A valine near the end of a helix is the most distinctive residue of this site, a greasy knob just ahead of an acidic loop. It belongs to the SlyX protein from Rhodobacterales, and the binder facing it is an antibody Fv. All structures and binding effects described here come from a structure prediction model, not from laboratory experiments.

The target sequence: MPKYNETFELSVEDVDLIETALRQTKSELAGQMVEQDEVDEEVDQSVRQIHDLLGRLHNQKVFYRPHQQPYIGG

The starting design: VH: EVKLVESGGGLVQPGGSLRLSCATSGFTFKTSAMAWVRQPPGKALEWLAFIRHKSRGYTTDYSASVKGRFTISRDNSQSILYLQMNTLRAEDSATYYCARVLEVAMMFRYWGQGTLVTVSA VL: QVLMTQTPLSLPVSLGDQASISCRSSQSLVDDAGDTYLEWYLQKPGQSPKLLIYKVSNRLSGVPDRFSGSGSGTDFTLKISRVEAEDLGVYYCFQGTHLPYTFGGGTKLEIK

Here is the predicted structure of the unmutated complex.
């Protein structure tokens, strides 16, 4: 199995881009359920996971202090 | 065809109790969140209660005006939504609507026709 | 509690005119994930409310394109580009961002 870094260093601009992509994906999946007028449980779970991640990214971005988060990778 | 039909409204004395039912058909009830909304005659809409479906743990939320007095519940085998109303007051007089909620957008997509509750001596 | 203030209370129009209805909230309707659960409903006389717009600006399928929603944060607007007789009734804004969920007081769209 390949080794993976367990921590990542991202700029605020990188997080903004990630948030934008996540919001677009969430909007597409939510719109799918609105258009079909049904709850697909797998899609609903994905939308919930994205929603929670967006909240965490926003909270970490707002309270981020530059250079206090150690880079642990390689 | 999506159909929601409220029943159980009527005249009741202050302090009394009443149970409203909302019979549903035409959509998958088990995976739908549901709500109750009321409208006093000639006044604005007021959200009362919300109940989620199984994958969200059937959790409920209430407006402050009814919390502790009203209980939202569901019978998934019969596709029926309930509102148990206890300790009724004159200000609870209204038309009561049930609504199917699409939680991903927090929207009330389908509404019943309403059932009238009148609380008076 | 989020107070939802609609203006005007009554909006007399001539058929074919543009109508504009304002809804303002006492606090931001943007949640931690960046979603804004602001909706518009129309209640025609003697009928149950009907959803028109969800998440500020998304028209529900089947709603005519003369309806448009806009706004952000605490200030929201519903516009009707060419009012038709079937558009008459009471419009409600609704917020589903913050418990307890709340409706606006309503705006009656009526013929001059």
């Amino acid at each position: 199995m390949p080794k993976y870094n367990e921590t990542f260093e991202l700029s605020v601009e990188d997080v903004d881009l990630i948030e934008t992509a996540l919001r677009q994906t969430k909007s597409e999946l939510a719109g799918q359920m609105v258009e079909q007028d049904e709850v697909d449980e797998e899609v609903d779970q994905s939308v919930r996971q994205i929603h929670d991640l967006l909240g965490r990214l926003h909270n970490q971005k707002v309270f981020y202090r530059p250079h206090q988060q150690p880079y642990i990778g390689g | 065809e999506v159909k929601l039909v409220e029943s159980g409204g009527g005249l009741v004395q202050p302090g009394g109790s009443l149970r409203l039912s909302c019979a549903t058909s035409g959509f998958t009830f088990k995976t739908s969140a549901m709500a109750w909304v009321r409208q006093p005659p000639g006044k604005a809409l007021e959200w009362l209660a919300f109940i989620r479906h199984k994958s969200r743990g059937y959790t409920t939320d209430y407006s402050a005006s009814v919390k502790g007095r009203f209980t939202i519940s569901r019978d998934n085998s019969q596709s029926i939504l309930y509102l148990q109303m206890n300790t009724l007051r004159a200000e609870d007089s209204a038309t009561y609507y049930c609504a199917r909620v699409l939680e991903v957008a927090m929207m009330f997509r389908y509404w019943g026709q309403g059932t009238l509750v009148t609380v008076s001596a | 509690q989020v107070l939802m203030t609609q203006t005007p209370l009554s909006l007399p129009v001539s058929l074919g005119d543009q109508a504009s209805i304002s809804c303002r909230s006492s606090q931001s309707l943007v949640d931690d994930a960046g979603d804004t659960y602001l909706e518009w409903y129309l209640q025609k006389p003697g009928q149950s409310p009907k959803l028109l717009i969800y998440k500020v600006s998304n028209r529900l399928s089947g709603v005519p394109d003369r309806f448009s929603g806009s706004g952000s944060g605490t200030d929201f607007t519903l516009k009707i580009s060419r009012v038709e007789a079937e558009d008459l009734g009471v419009y409600y804004c609704f917020q589903g961002t913050h418990l307890p969920y709340t409706f606006g007081g309503g705006t009656k769209l009526e013929i001059k």

Residues are numbered sequentially along each chain, not by an antibody scheme. That valine is target Val34, initially surrounded by heavy Leu102, heavy Met107 and light Tyr54. Heavy Arg100 and Tyr110 hold target Asp37 in the loop, while the light chain's first binding loop, CDR-L1, meets target Lys26, His51 and Leu54. Each round mutates the working design, the best one so far.

## Round 1: Two neighbours in CDR-L1

Light A33H and G34D rank lower than the starting design. Light Ala33 rests against target His51 and Leu54; histidine adds a hydrogen bond to the His51 backbone but gives up Leu54. Light Asp34, like the glycine, only grazes target Arg23. The new bond may not repay the lost hydrophobic contact.

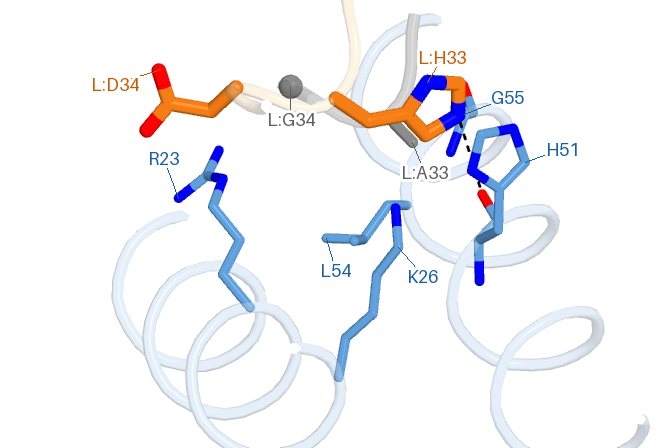
Light A33H and G34D near target Arg23, His51 and Leu54, with old side chains gray, new ones orange and target residues blue. Here and below, any dashes link polar atoms that lie close in one sampled model; the description keeps to bonds found in a majority of the models.

## Round 2: Three larger side chains

With heavy V104L, light A33Y and light S61K, the modelled interaction gets weaker. Heavy Val104 nestles against target Ala30, Met33 and Val47, whereas leucine meets Val47, Arg48 and His51. Light Tyr33 adds contacts with target Arg23 and Gly55, and light Lys61 finds no steady partner. The pose shifts, perhaps to fit the bulk, gaining some contacts but breaking heavy Arg100's salt bridge to target Asp37.

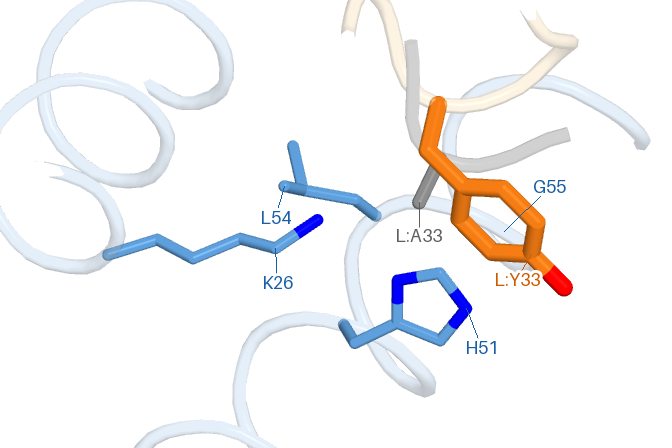
Light A33Y beside target His51, Leu54 and Gly55.

## Round 3: Heavy 100 and light 31

Heavy R100H with light D31Q scores below the working design. The arginine gives target Asp37 a salt bridge and a hydrogen bond to its backbone, and the shorter, mostly neutral histidine keeps neither. Light Gln31 gains a hydrogen bond to target His51, apparently too little to compensate.

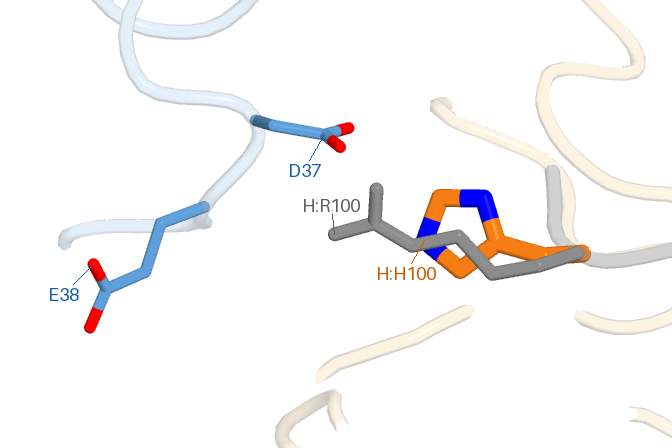
Heavy R100H beside target Asp37 and Glu38.

## Round 4: Two glutamines

Heavy M107Q and light Y37Q rank lower. Heavy Met107 lies against target Val34, which the polar glutamine hardly reaches, and light Gln37 loses the tyrosine's faint contacts with target Lys26 and His51. New hydrogen bonds appear elsewhere, but covering the valine may matter more.

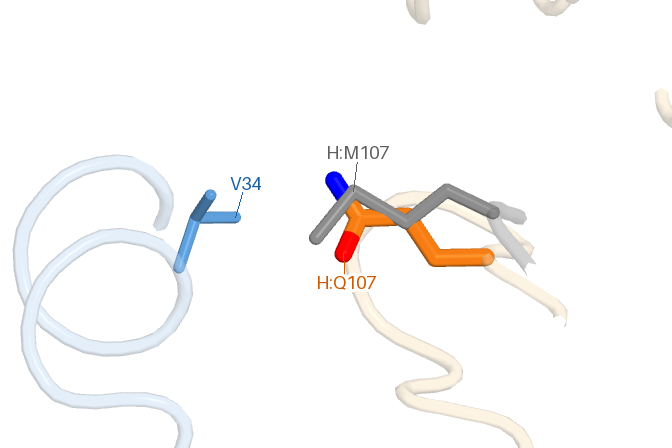
Heavy M107Q next to target Val34.

## Round 5: Heavy 109 and light 54

The modelled interaction weakens with heavy R109H and light Y54S. Beforehand, heavy Arg109 brushes target Asp37 and light Tyr54, a framework residue, leans on target Val34. Serine would offer the valine much less surface, but the variant cannot be placed reliably enough to check.

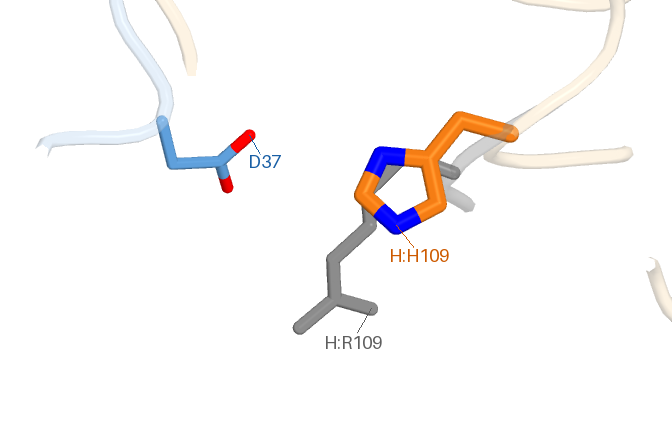
Heavy R109H near target Asp37.

## Round 6: Three light chain positions

Light A33E, Y54L and S61R score far below the working design, and no trustworthy pose emerges. The original residues touch target His51 and Leu54, target Val34 and, faintly, target Glu35, respectively. Pressing a charged glutamate against target Leu54 could be costly, though its effect is not isolated.

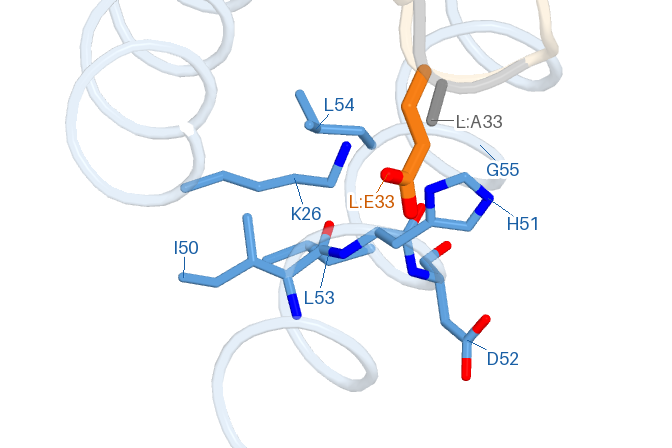
Light A33E, laid onto the earlier design's pose, near target His51, Asp52 and Leu54.

## Round 7: Heavy 56 and light 35

Heavy R56Q plus light D35W ranks lower. Glutamine replaces a like-charge encounter with target Arg48 by a hydrogen bond, which looks helpful. Tryptophan spreads over target Lys26, Ser27 and Ala30, but sacrifices light Asp35's salt bridge to Lys26 and hydrogen bond to target His51. That sacrifice is the likelier cost.

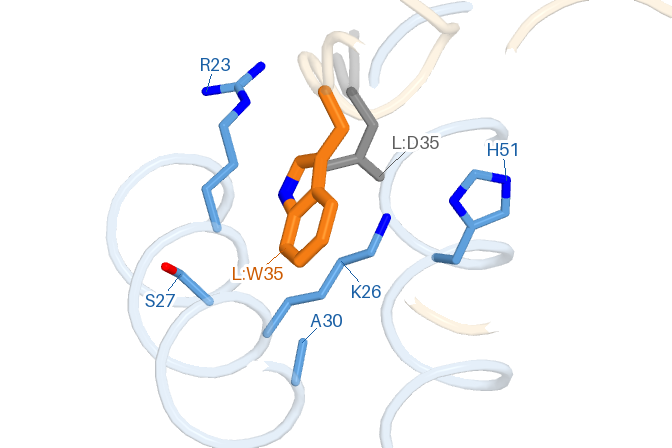
Light D35W among target Lys26, Ser27, Ala30 and His51.

## Round 8: Two lysines and an asparagine

Together, heavy R56K, light D31N and light S61K weaken the modelled interaction. Heavy Lys56 keeps a positive charge beside target Arg48, and the light chain positions still only skim target His51 and Glu35. These nearly unchanged contacts do not explain the drop.

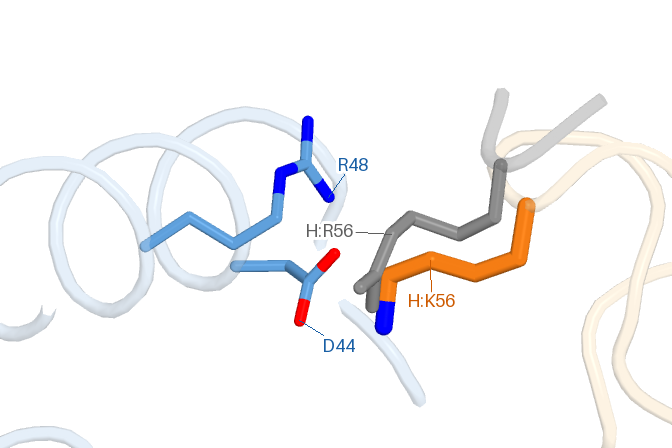
Heavy R56K beside target Asp44 and Arg48.

## Round 9: Moving aspartates

Heavy A105D with light D32G and D35N ranks far lower, and its placement is uncertain. Heavy Ala105 sits at the edge of target Val34, an awkward spot for a charge. Light Asp32 only skirts the helix around target His58, but neutralizing light Asp35 rules out its salt bridge to target Lys26. Both the added and the removed charges could contribute.

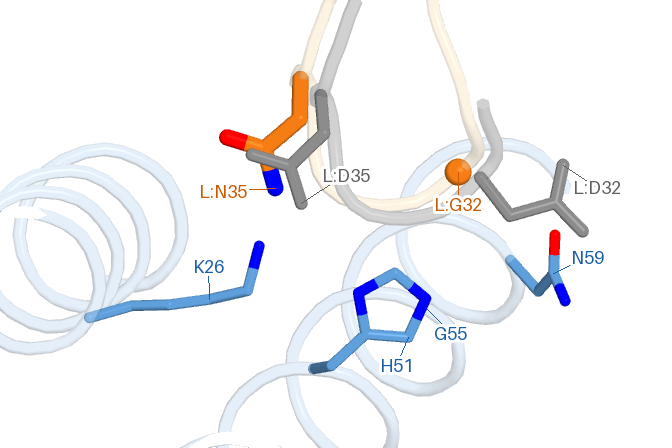
Light D32G and D35N, laid onto the earlier design's pose, near target Lys26, His51, Gly55 and Asn59.

## Round 10: Two positions in CDR-H3

Heavy L102P and Y110E make the modelled interaction much weaker, leaving no dependable pose. Proline may distort the loop where heavy Leu102 meets target Val34. Glutamate, replacing a tyrosine that hydrogen bonds to target Asp37, would set one negative charge beside another.

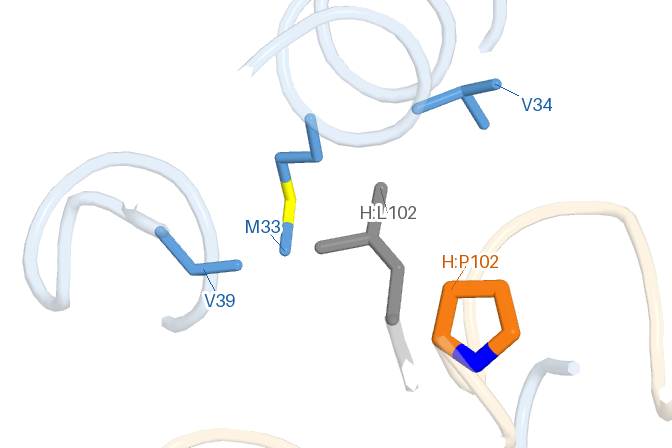
Heavy L102P near target Met33, Val34 and Val39.

## Round 11: Heavy 110, light 34 and light 60

Heavy Y110F, light G34Q and light L60R score about level with the working design, which stays as it is. Phenylalanine still lies against target Asp37 without the hydrogen bond, suggesting the hydroxyl is dispensable. Light Gln34 grazes target Arg23 and His58, light Arg60 loses a faint touch on target Val34, and light Ala33 slips off target Leu54.

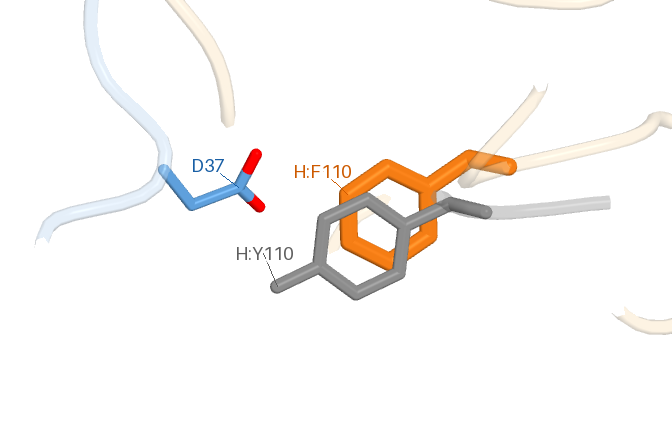
Heavy Y110F beside target Asp37.

## Round 12: Heavy 109 and light 33

The pairing of heavy R109Y and light A33N ranks far lower. Tyrosine removes a positive charge near target Asp37, and asparagine puts a polar group where alanine meets target His51 and Leu54. Either could hurt, but without a credible pose the cause stays open.

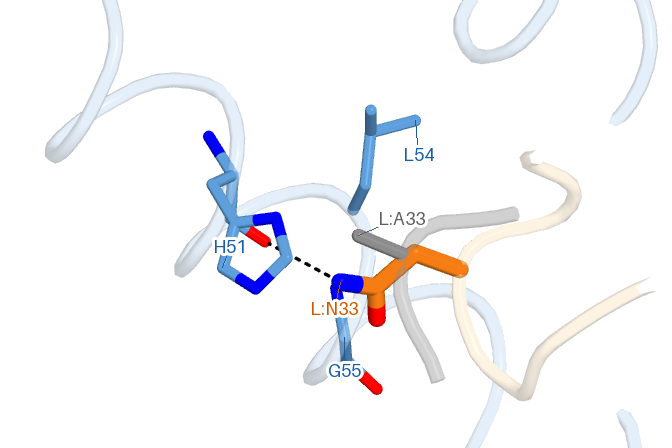
Light A33N near target His51, Leu54 and Gly55.

## Round 13: A charge reversal and two companions

Heavy R56E, heavy Y110N and light Y54L leave the ranking about unchanged and are not kept. Heavy Glu56 turns the like-charge pairing with target Arg48 into a salt bridge. Heavy Asn110 lets go of target Asp37 while heavy Arg109 moves against it, so gains and losses may cancel. Light Leu54 still covers target Val34, hinting that this mutation alone does not explain round 6.

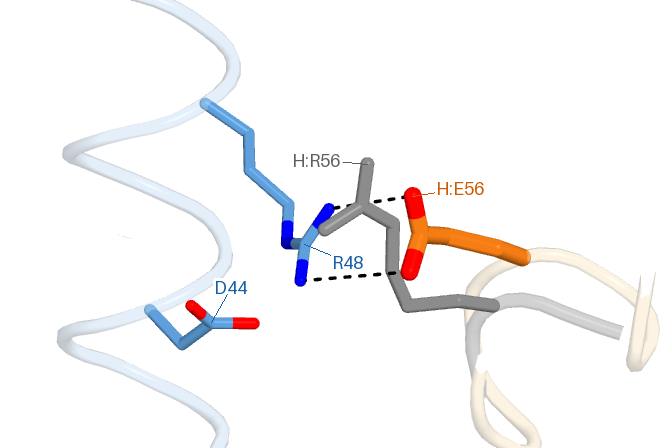
Heavy R56E beside target Asp44 and Arg48.

## Round 14: Two amides and a ring

With heavy H53Q, heavy L102F and light D32N, the modelled interaction gets stronger, and all three enter the working design. Where heavy Leu102 meets only target Val34, the broader phenylalanine spans Met33, Val34 and Asp37. Heavy Gln53 trades a glancing contact with target Val39 for a hydrogen bond to target Asp44, and light Asn32 settles against target His58. Each makes fuller contact, so none can take sole credit.

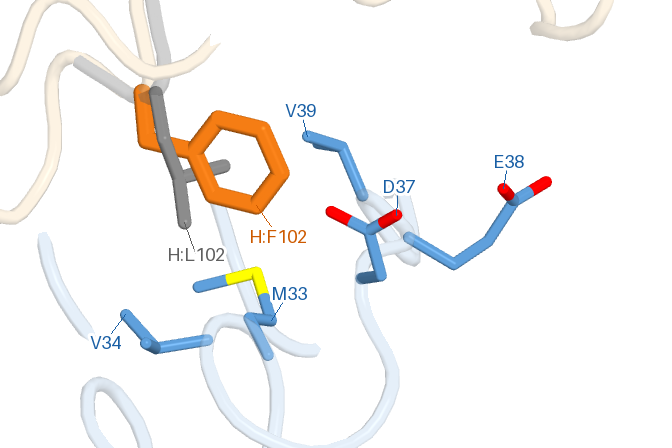
Heavy L102F among target Met33, Val34 and Asp37.

## Round 15: All three heavy chain loops

Heavy T31A, Q53Y and M107E score below the new working design. Heavy Tyr53 preserves the hydrogen bond to target Asp44, but heavy Ala31 loses most of threonine's contact with target Val39 and Glu41. Heavy Glu107 scarcely reaches target Val34, echoing the glutamine of round 4 and suggesting that this position prefers a nonpolar side chain.

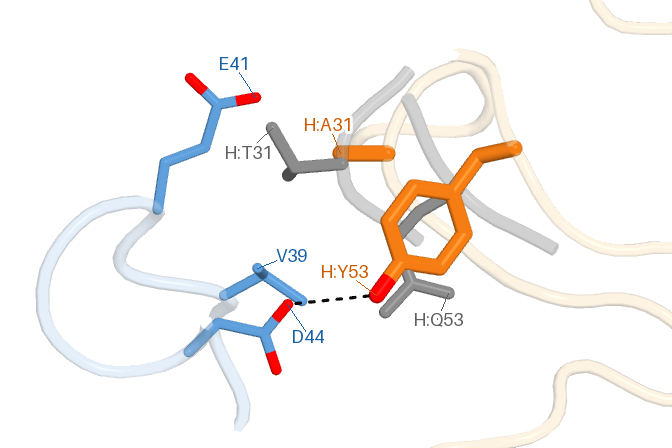
Heavy T31A and Q53Y near target Val39, Glu41 and Asp44.

## Round 16: Heavy 104 and 110

Heavy V104Q and Y110L rank far lower, with no reliable pose. Leucine cannot keep tyrosine's hydrogen bond to target Asp37, but rounds 11 and 13 tolerate that loss. Suspicion therefore falls more on glutamine, which brings a polar amide to the hydrophobic patch of target Ala30, Met33 and Val47.

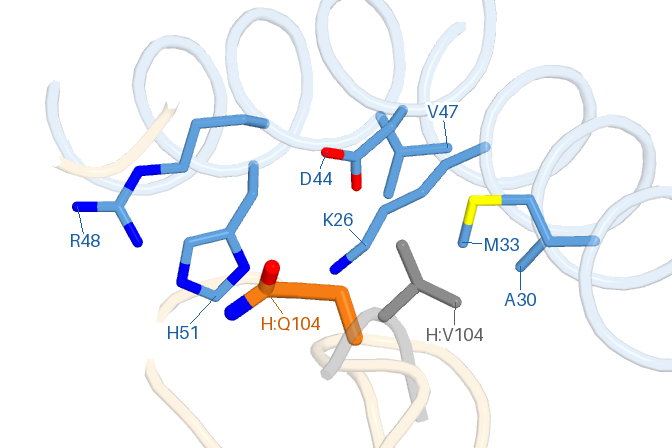
Heavy V104Q among target Ala30, Met33 and Val47.

## Round 17: Heavy 55 and light 33

Heavy S55M with light A33V scores above the working design, and both mutations carry forward. Methionine exchanges serine's hydrogen bond to target Asp44 for packing along Asp44 and Gln45. Light Val33 retains target His51 and Leu54, while its backbone gains a hydrogen bond to target Arg23. A compact hydrophobe may fit where polar and aromatic replacements did not, though the gain belongs to the pair.

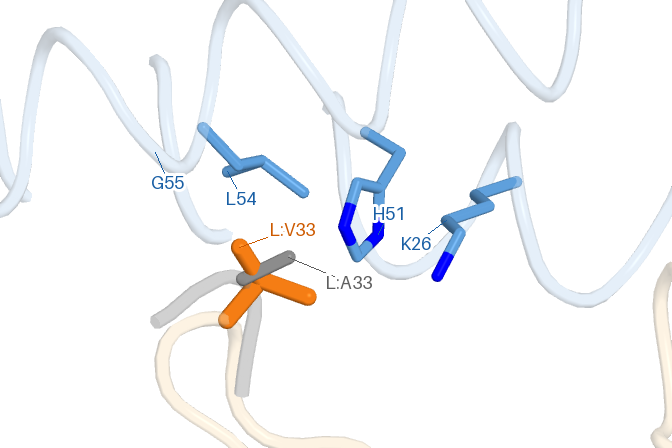
Light A33V beside target Lys26, His51 and Leu54.

## Round 18: Two glycines and an aspartate

The modelled interaction gets much weaker with heavy T31G, light N32D and light V33G. Heavy Gly31 loses the packing against target Val39 and Glu41, and light Gly33 only brushes target His51 and Leu54. Light position 32 is marginal both before and after. Stripping side chains from two separate contact points, and perhaps loosening their loops, plausibly explains the fall.

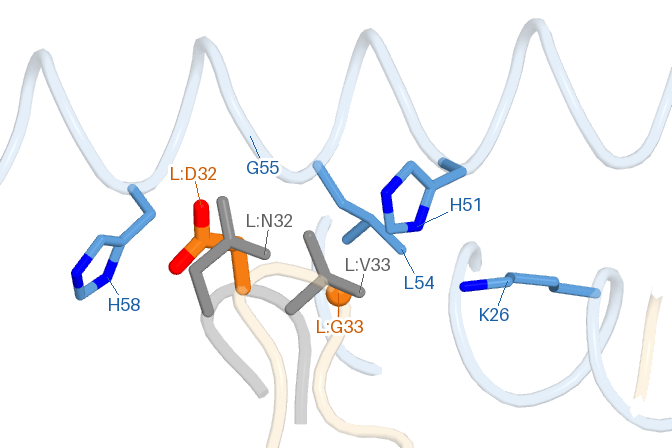
Light V33G and N32D near target His51, Leu54 and His58.

## What SlyX wants from a binder

The best design overall is the one from round 17, carrying heavy H53Q, S55M and L102F with light D32N and A33V. It ranks far higher than the start, although its predicted interface is only moderately confident.

The final design: VH: EVKLVESGGGLVQPGGSLRLSCATSGFTFKTSAMAWVRQPPGKALEWLAFIRQKMRGYTTDYSASVKGRFTISRDNSQSILYLQMNTLRAEDSATYYCARVFEVAMMFRYWGQGTLVTVSA VL: QVLMTQTPLSLPVSLGDQASISCRSSQSLVDNVGDTYLEWYLQKPGQSPKLLIYKVSNRLSGVPDRFSGSGSGTDFTLKISRVEAEDLGVYYCFQGTHLPYTFGGGTKLEIK

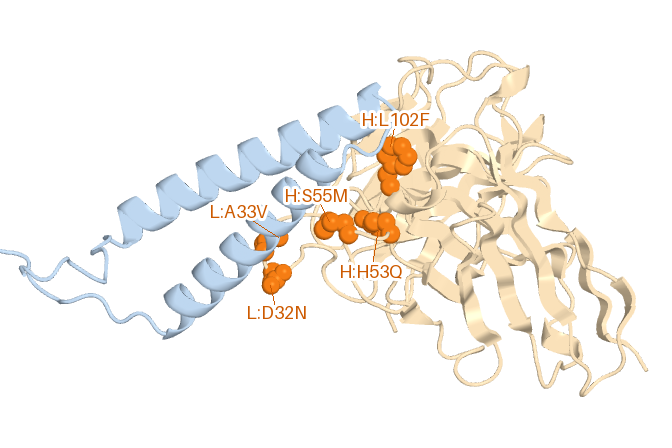
The final complex, with the target pale blue, the binder pale orange and side chains that differ from the start as orange spheres.

The predictions favor a hydrophobic centre. Heavy Phe102, heavy Met107 and light Tyr54 surround target Val34, while a compact heavy Val104 fits against target Ala30, Met33 and Val47. A second small hydrophobe, light Val33, suits target His51 and Leu54.

Around that centre, they favor an acid at light 35 for target Lys26 and a hydrogen bond donor such as heavy Gln53 for target Asp44. Heavy Thr31 supplies packing against target Val39 and Glu41, as heavy Met55 does against target Asp44 and Gln45. Target Asp37 appears to want a positive partner, which is heavy Arg100 at the start and heavy Arg109 at the end. Its hydrogen bond from heavy Tyr110 looks optional, and relieving the like charges between heavy Arg56 and target Arg48 brings no net gain in the combinations tried.

Because every round changes several residues, these preferences are inferences. The predictions argue against polar side chains at heavy 104 and 107, proline at heavy 102, trimming heavy Thr31 and removing the charge of light Asp35. At light 33, they favor a small nonpolar side chain over glycine or anything polar or bulky.